# Mutating a nanobody against a sugar ABC transporter permease

The target is a sugar ABC transporter permease from Cyanobacteriota, possibly a single domain of it: MFTASTVRLTIALVDSELDDEEKDQAVRQLLTEFQELDEVERAERVLDPAPPEGNKALGGFLVNLLLLEVNQANIKRLFGFVGDRLSGKPIELEVEANGKKLKVKASSQEELAAAIKAAQEFVAV

The starting nanobody, numbered sequentially rather than by an antibody scheme: QVQLQESGGGLVQAGGSLRLSCAASERISSLVGMGWYRQAPGKEREFVATILPFDITKYADSVKGRFTISRDNAKNTVYLQMNSLKPEDTAVYYCAAWARAGRVGADYWGQGTQVTVSS

Here is the predicted structure of the unmutated complex.
Amino acid sequence: MFTASTVRLTIALVDSELDDEEKDQAVRQLLTEFQELDEVERAERVLDPAPPEGNKALGGFLVNLLLLEVNQANIKRLFGFVGDRLSGKPIELEVEANGKKLKVKASSQEELAAAIKAAQEFVAV
Amino acid sequence: QVQLQESGGGLVQAGGSLRLSCAASERISSLVGMGWYRQAPGKEREFVATILPFDITKYADSVKGRFTISRDNAKNTVYLQMNSLKPEDTAVYYCAAWARAGRVGADYWGQGTQVTVSS
């Protein structure tokens, strides 16, 4: 039995005002920011195993997804950063902890705050 | 070390259906994704279907509309429902899993299950 609990947080940018290139650029910037956080054990993009024809030879990432792995002790601080950084942006969150998943959507500052609160309560048990 | 075990293969007539199962030895909710590949004799292994975060699914063009991937985290099992089977679908089907995002190739593979579609 591992003594450290890891929470997986997957973030999807779902802004219909952004095209794929803009989403790709935003996720690359976010990846760098999350990789620099002490709270985040791992930040990665998600590989698209069937990429659009233009990306086939090199393998491509899903342009709008970011996957974070965070020690459970750090998750509250991470949610604080997410709430601040992604305020007002249309996103979806998927939180996996203890073999269970929570999916929430947020397209406004109020919805993001509610989604973060729901996710915090979800991981608290 | 995740062990993957496929089942549900067999012989089926063209137009028929089969459901493949892939049981994992550890919680599949801890994996980034799972999927199916297949290999016909004399051919390279090819991608069939995957299930990713947010239950995003992706399919090879050759199986879109006929195959459906799903998972049941409580049973640690991923399924491939194969409908409208064609002789071209004959292959060994392999379950695959990714523990890490952002890398090419699966981290774990099953031993495969034979699917044979007769005309």

All structures and binding effects here are computed predictions, presumably reasonable guesses but not measurements.

Round 1. I56V+R103Y alters the binder's I56 in CDR2, which rests on target L65, and its R103 in CDR3, which only grazes target L47. The pair underperforms the starting design in silico and is dropped. V56 has no stable contact, Y103 still only grazes L47, and backbone hydrogen bonds to target R8 and E44 disappear elsewhere. Shortening the isoleucine may loosen the fit, though either mutation could be responsible.

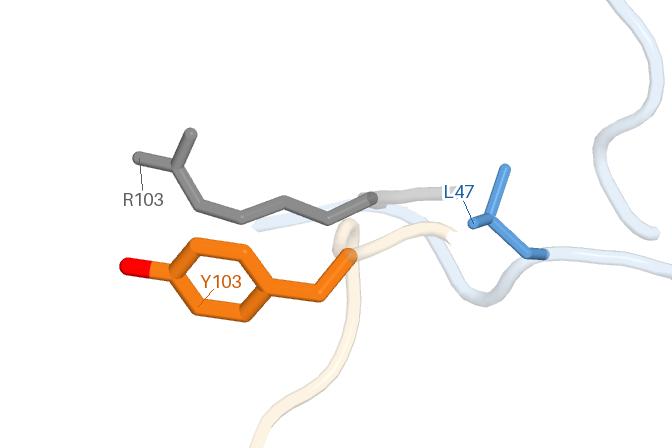
R103Y beside target L47, with the old side chain in gray, the new one in orange and the target in blue. Only one of the repeated predictions is pictured each time, with dashes for its possible hydrogen bonds; only those that persist from model to model count as bonds in the text.

Round 2. K58F replaces a CDR2 lysine that lies against target D48 and forms a salt bridge with it. Predicted binding is far weaker, so the lysine stays. The variant cannot be placed reliably on the target, probably because an uncharged ring is a poor partner for the aspartate.

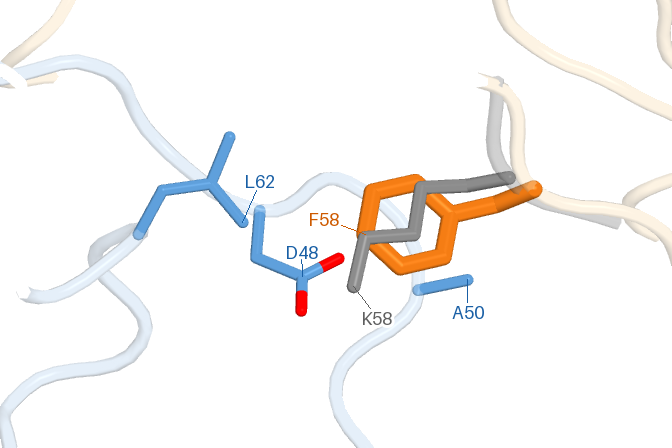
K58F with target D48, A50 and L62.

Round 3. R27S+A101W changes a CDR1 arginine that touches target G99 and a CDR3 alanine that sits on target V46, its backbone hydrogen-bonded to target E44. This is expected to hurt badly and is discarded. No dependable binding mode emerges. Tryptophan may be too large for the alanine's place, but its effect is not isolated.

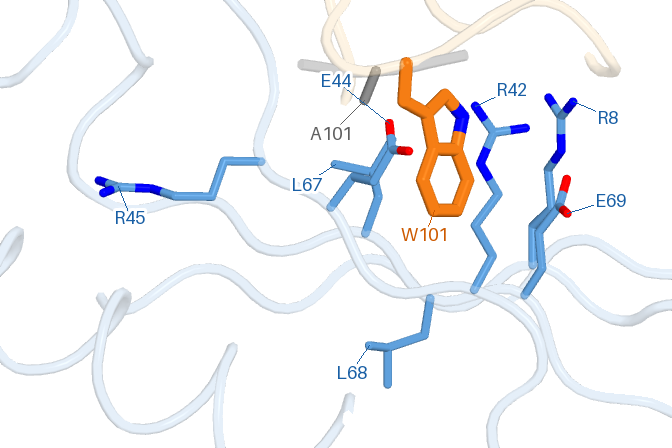
A101W among target R42, E44, R45 and L67.

Round 4. In S29F+K58R, the CDR1 serine touches target G99 and makes a backbone hydrogen bond to target R8, while the lysine pairs with target D48. Predicted binding is about the same, and the starting design remains the running best. F29 keeps the serine's contacts and adds target E96; R58 keeps the salt bridge and adds target P49 and A50. Preserving the positive charge seems to matter more than the extra surface.

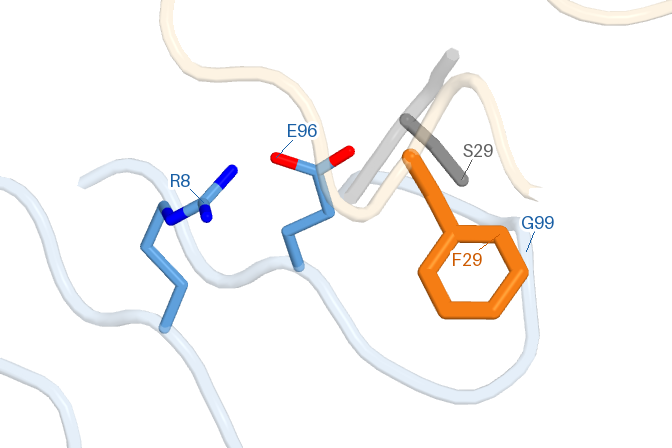
S29F with target R8, E96 and G99.

Round 5. F54L+W98R involves two loops. In CDR2, F54 spreads over target strand residues T10, I11, A12, L65, E92, L93 and E94, with a backbone hydrogen bond to E94; in CDR3, W98 has no lasting contact. The pair outperforms the start in silico and becomes the running best. L54 gives up I11 and L65 but gains packing and a backbone hydrogen bond with target K103. R98 bonds to the backbone of target L47, as does the backbone of binder A101, and binder K58 bonds to the backbone of target A50. Binder R100 leaves the like-charged target R42, while both it and A101 lose their polar links to target E44. CDR3 appears to settle onto the target loop around L47, although the credit cannot be divided between the mutations.

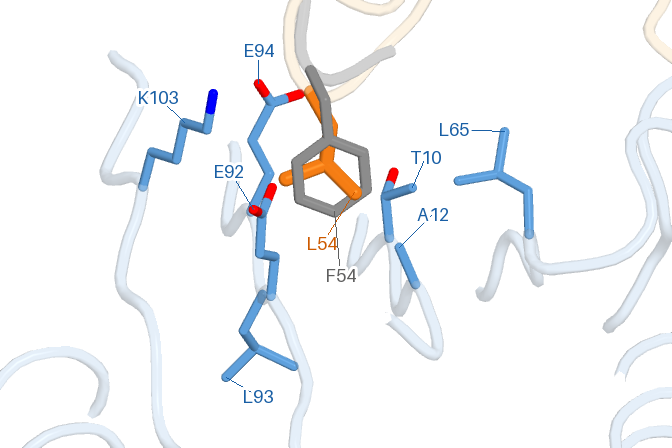
F54L with target T10, A12, L65, E94 and K103.

Round 6. K58R+V104A changes the lysine now holding target D48 and A50, along with a CDR3 valine lying on target L47 and P49. The result is level with the running best in silico, and neither mutation is kept. R58 preserves the salt bridge and hydrogen bond, A104 hardly reaches the valine's partners, and binder S29 picks up target K101. Arginine again looks like an adequate substitute, and the reduced packing has no evident net cost.

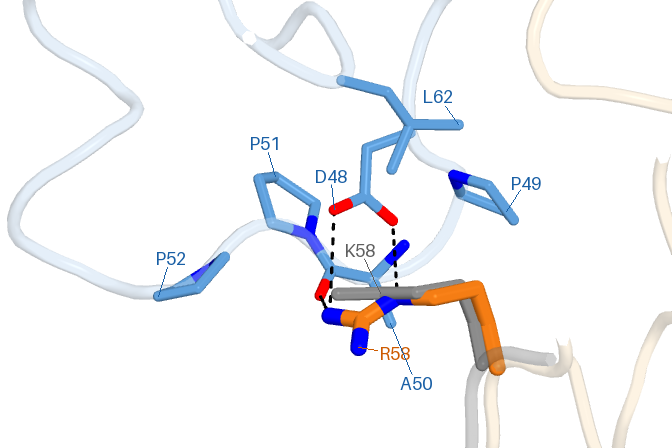
K58R alongside target D48, P49 and A50.

Round 7. P53L replaces a CDR2 proline in contact with target T10. Predicted binding is stronger, and the mutation joins the running best. L53 keeps T10 and extends to target L67, while its neighbor L54 loses target A12 and E92. The likely gain is hydrophobic contact between L53 and L67, though releasing the proline's backbone constraint may also contribute.

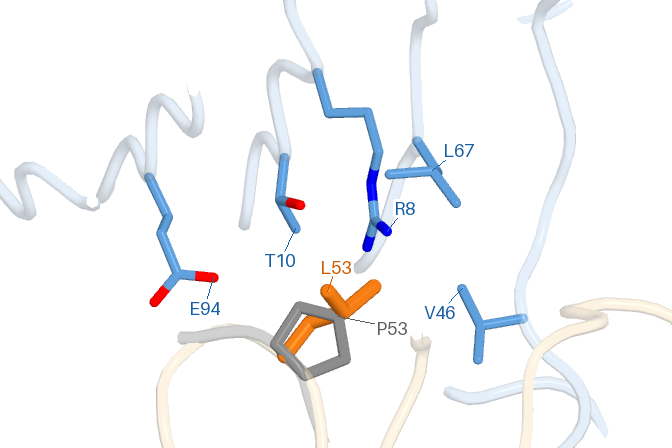
P53L with target T10, V46 and L67.

Round 8. S30T+L54Y alters a CDR1 serine whose backbone bonds to target R8, and the leucine that touches target T10, E94 and K103 and bonds through its backbone to E94. The variant underperforms severely in silico and is set aside. Its placement is too uncertain to read contacts from. Tyrosine may crowd the strand surface, but the threonine cannot be excluded as a cause.

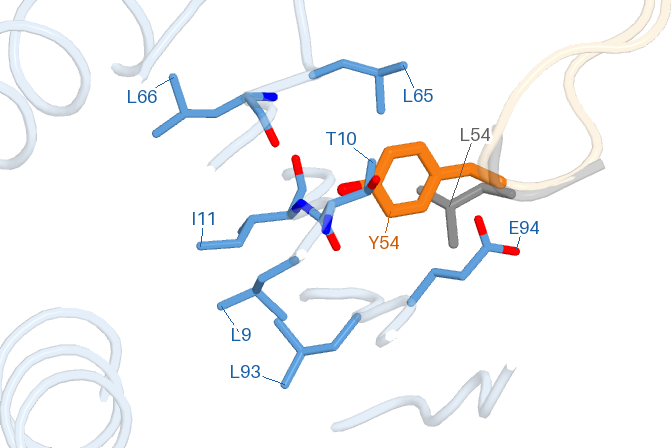
L54Y laid onto the earlier design's pose, with target T10, L65, L93 and E94.

Round 9. R27N+L54W changes the arginine beside target G99 and the same leucine over target T10, E94 and K103. Predicted binding is much weaker, and the running best stands. N27 hydrogen-bonds to the backbone of G99. W54 adds target A12, L65 and E92 but loses the backbone bond to E94, and binder L53 comes off T10. The large ring plausibly gains its contacts by displacing CDR2.

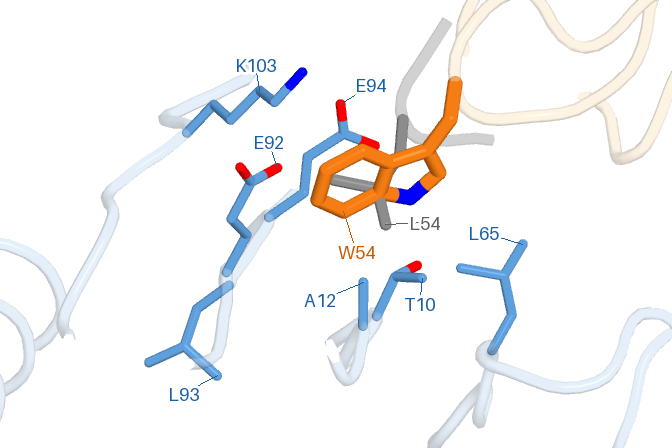
L54W with target T10, A12, L65, E92, E94 and K103.

Round 10. L54F puts the original phenylalanine back in place of the leucine on target T10, E94 and K103. The reversion is expected to hurt, so leucine is retained. F54 recovers its broad footprint and keeps the backbone bond to E94, but binder L53 loses target L67. This single mutation shows that the predictions prefer leucine here, perhaps because a ring interferes with the seating of L53.

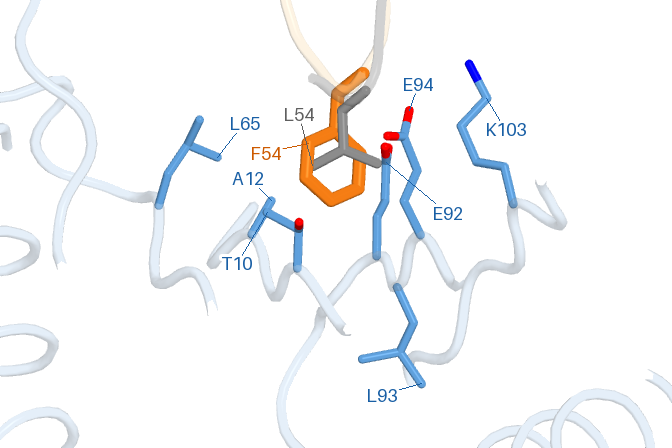
L54F with target T10, A12, L65, E92, L93 and E94.

Round 11. L52F+K58H alters two CDR2 residues: a leucine that brushes target P49 and L62, and the lysine that bridges to target D48 and now leans on P49. The pair underperforms by a wide margin in silico and is dropped. It yields no trustworthy complex. Histidine is shorter and mostly uncharged, so a lost salt bridge would fit round 2, although F52 may contribute.

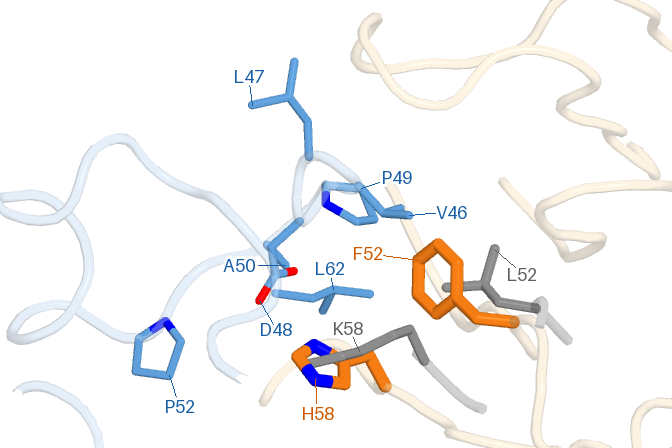
L52F+K58H near target D48, P49, A50 and L62.

Round 12. S29N+A101Q replaces the serine whose backbone bonds to target R8, and the alanine that sits on target E44 and V46 and pairs backbone to backbone with target L47. Predicted binding is far weaker, so neither is adopted. N29 moves to target G99 and K101. Q101 keeps only E44, while binder K58 loses its packing on target D48 and P49, and binder V104 leaves L47. The longer side chain at binder position 101 may push the nanobody off this target loop.

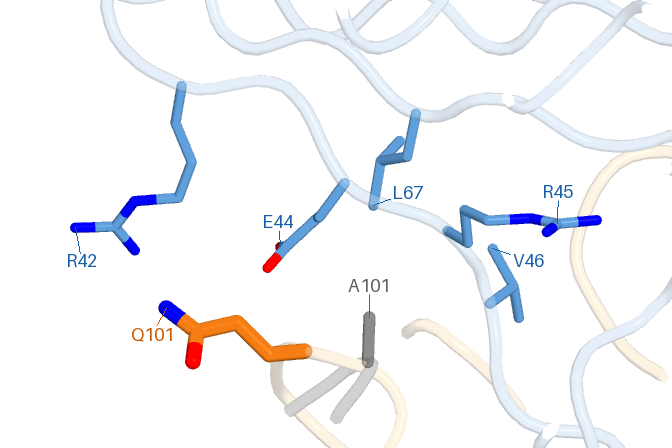
A101Q with target R42, E44, R45 and V46.

Round 13. S30W+T50W introduces tryptophans at a serine with a backbone bond to target R8 and a CDR2 threonine that skims target P49. Together they are expected to hurt greatly, and the running best is unchanged. W30 keeps the bond, and W50 lies on P49, which binder V104 no longer touches. Competition for that proline is possible, but the contacts do not explain so large a drop.

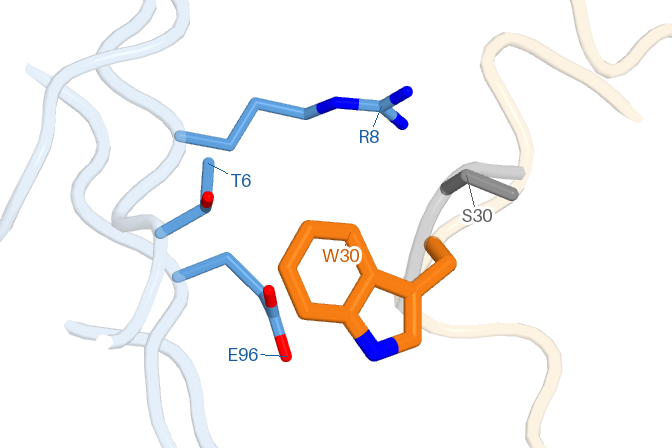
S30W near target T6, R8 and E96.

Round 14. L54N puts a polar side chain of similar size in place of the leucine on target T10, E94 and K103. Predicted binding hardly moves, and leucine stays. N54 hydrogen-bonds to T10 and K103, makes backbone bonds to E94 and K103, and touches target L65. Elsewhere, binder I56 gains target L62, binder R27 loses target G99, and binder D55 approaches the like-charged E94. Gains and losses may cancel, and size seems more important at this position than hydrophobicity.

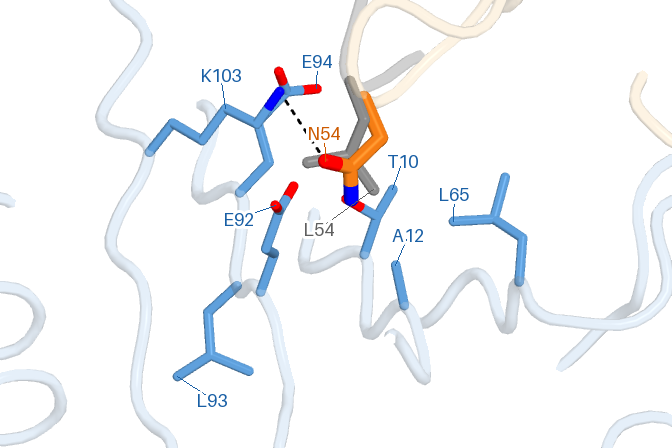
L54N with target T10, L65, E94 and K103.

Round 15. R27N+L53V changes the arginine on target G99 and the leucine spanning target T10 and L67. The pair is roughly neutral in silico and is not carried forward. N27 touches G99 and bonds to its backbone, V53 reaches only T10, and binder L54 regains target A12. The L67 contact therefore seems dispensable or compensated. Tolerance of R27N here also points toward tryptophan as the trouble in round 9.

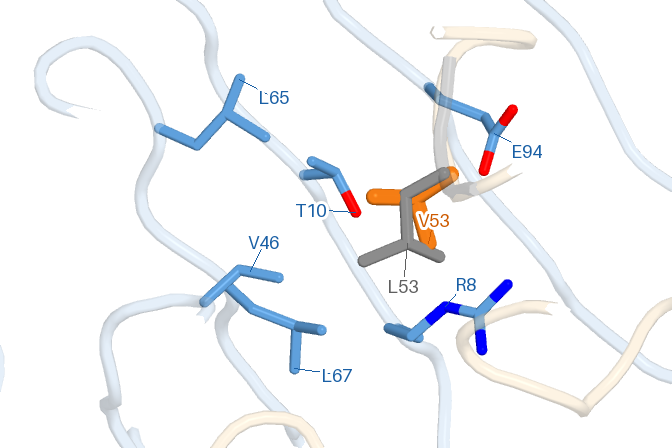
L53V with target T10, L65 and L67.

Round 16. Y59I+A101Y alters a CDR2 tyrosine in glancing contact with target A50, and the alanine set against target E44, V46 and L47. Predicted binding is much weaker, and both mutations are discarded. The variant finds no reliable position on the target. Every larger replacement for binder A101 has accompanied a large loss, suggesting a tight space, though each came with a second mutation.

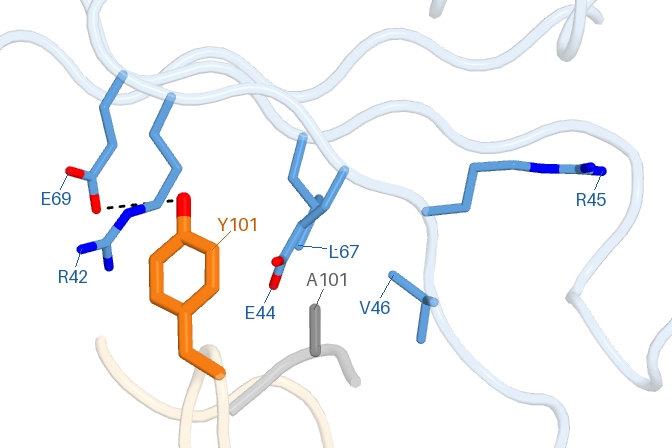
A101Y among target R42, E44, V46 and L67.

Round 17. S29F+V104L replaces the serine whose backbone bonds to target R8 and the valine on target L47 and P49. The pair outperforms the running best in silico, and both mutations are kept. F29 makes no persistent target contact, and L104 has the same partners as the valine. Leucine may fill that surface better, but the contacts do not settle the reason or which mutation is responsible.

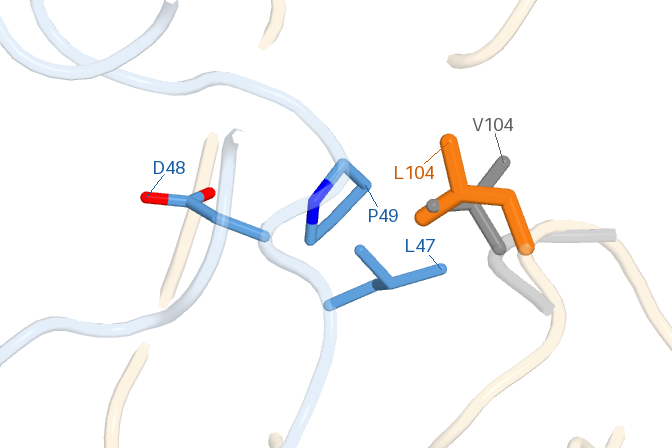
V104L beside target L47, D48 and P49.

The best design overall carries S29F+P53L+F54L+W98R+V104L, with a confidently modelled interface and far stronger predicted binding than the start: QVQLQESGGGLVQAGGSLRLSCAASERIFSLVGMGWYRQAPGKEREFVATILLLDITKYADSVKGRFTISRDNAKNTVYLQMNSLKPEDTAVYYCAARARAGRLGADYWGQGTQVTVSS

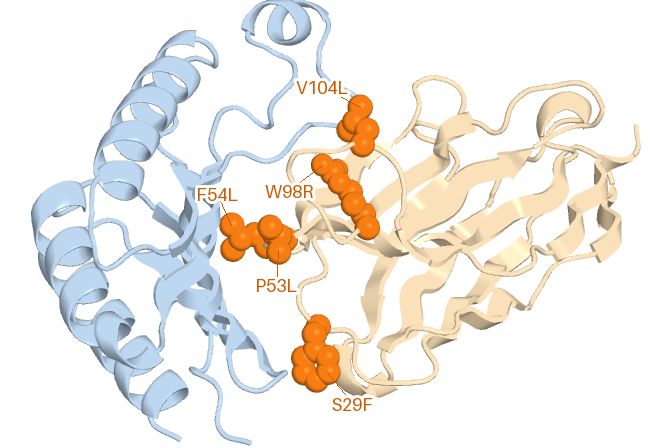
The final complex, with the target in pale blue, the binder in pale orange and the side chains that differ from the start as orange spheres.

The predictions favor a binder that holds both the target's strand surface and its loop from R45 to A50. On the strands, CDR2 carries the interface: L53 covers target T10 and L67, L54 bonds through its backbone to target E94 and K103, D55 pairs with K103, and I56 rests on target L65. Binder position 53 suits an aliphatic side chain, and position 54 a medium-sized one, leucine or asparagine. CDR1 adds a backbone bond from L31 to target R8.

Along the loop, the predictions favor lysine or arginine at binder position 58, opposite target D48, and a small A101 whose backbone can meet that of target L47. Binder R98 bonds to L47 too, while L104 and framework F47 cover target P49. R98, L104 and F29 belong to the best design, but none was tested alone.

The things to avoid are aromatic rings at binder position 54, loss of the positive charge at 58, probably extra bulk at 101, and paired tryptophans at 30 and 50. On this surface, touching more target residues does not by itself strengthen predicted binding.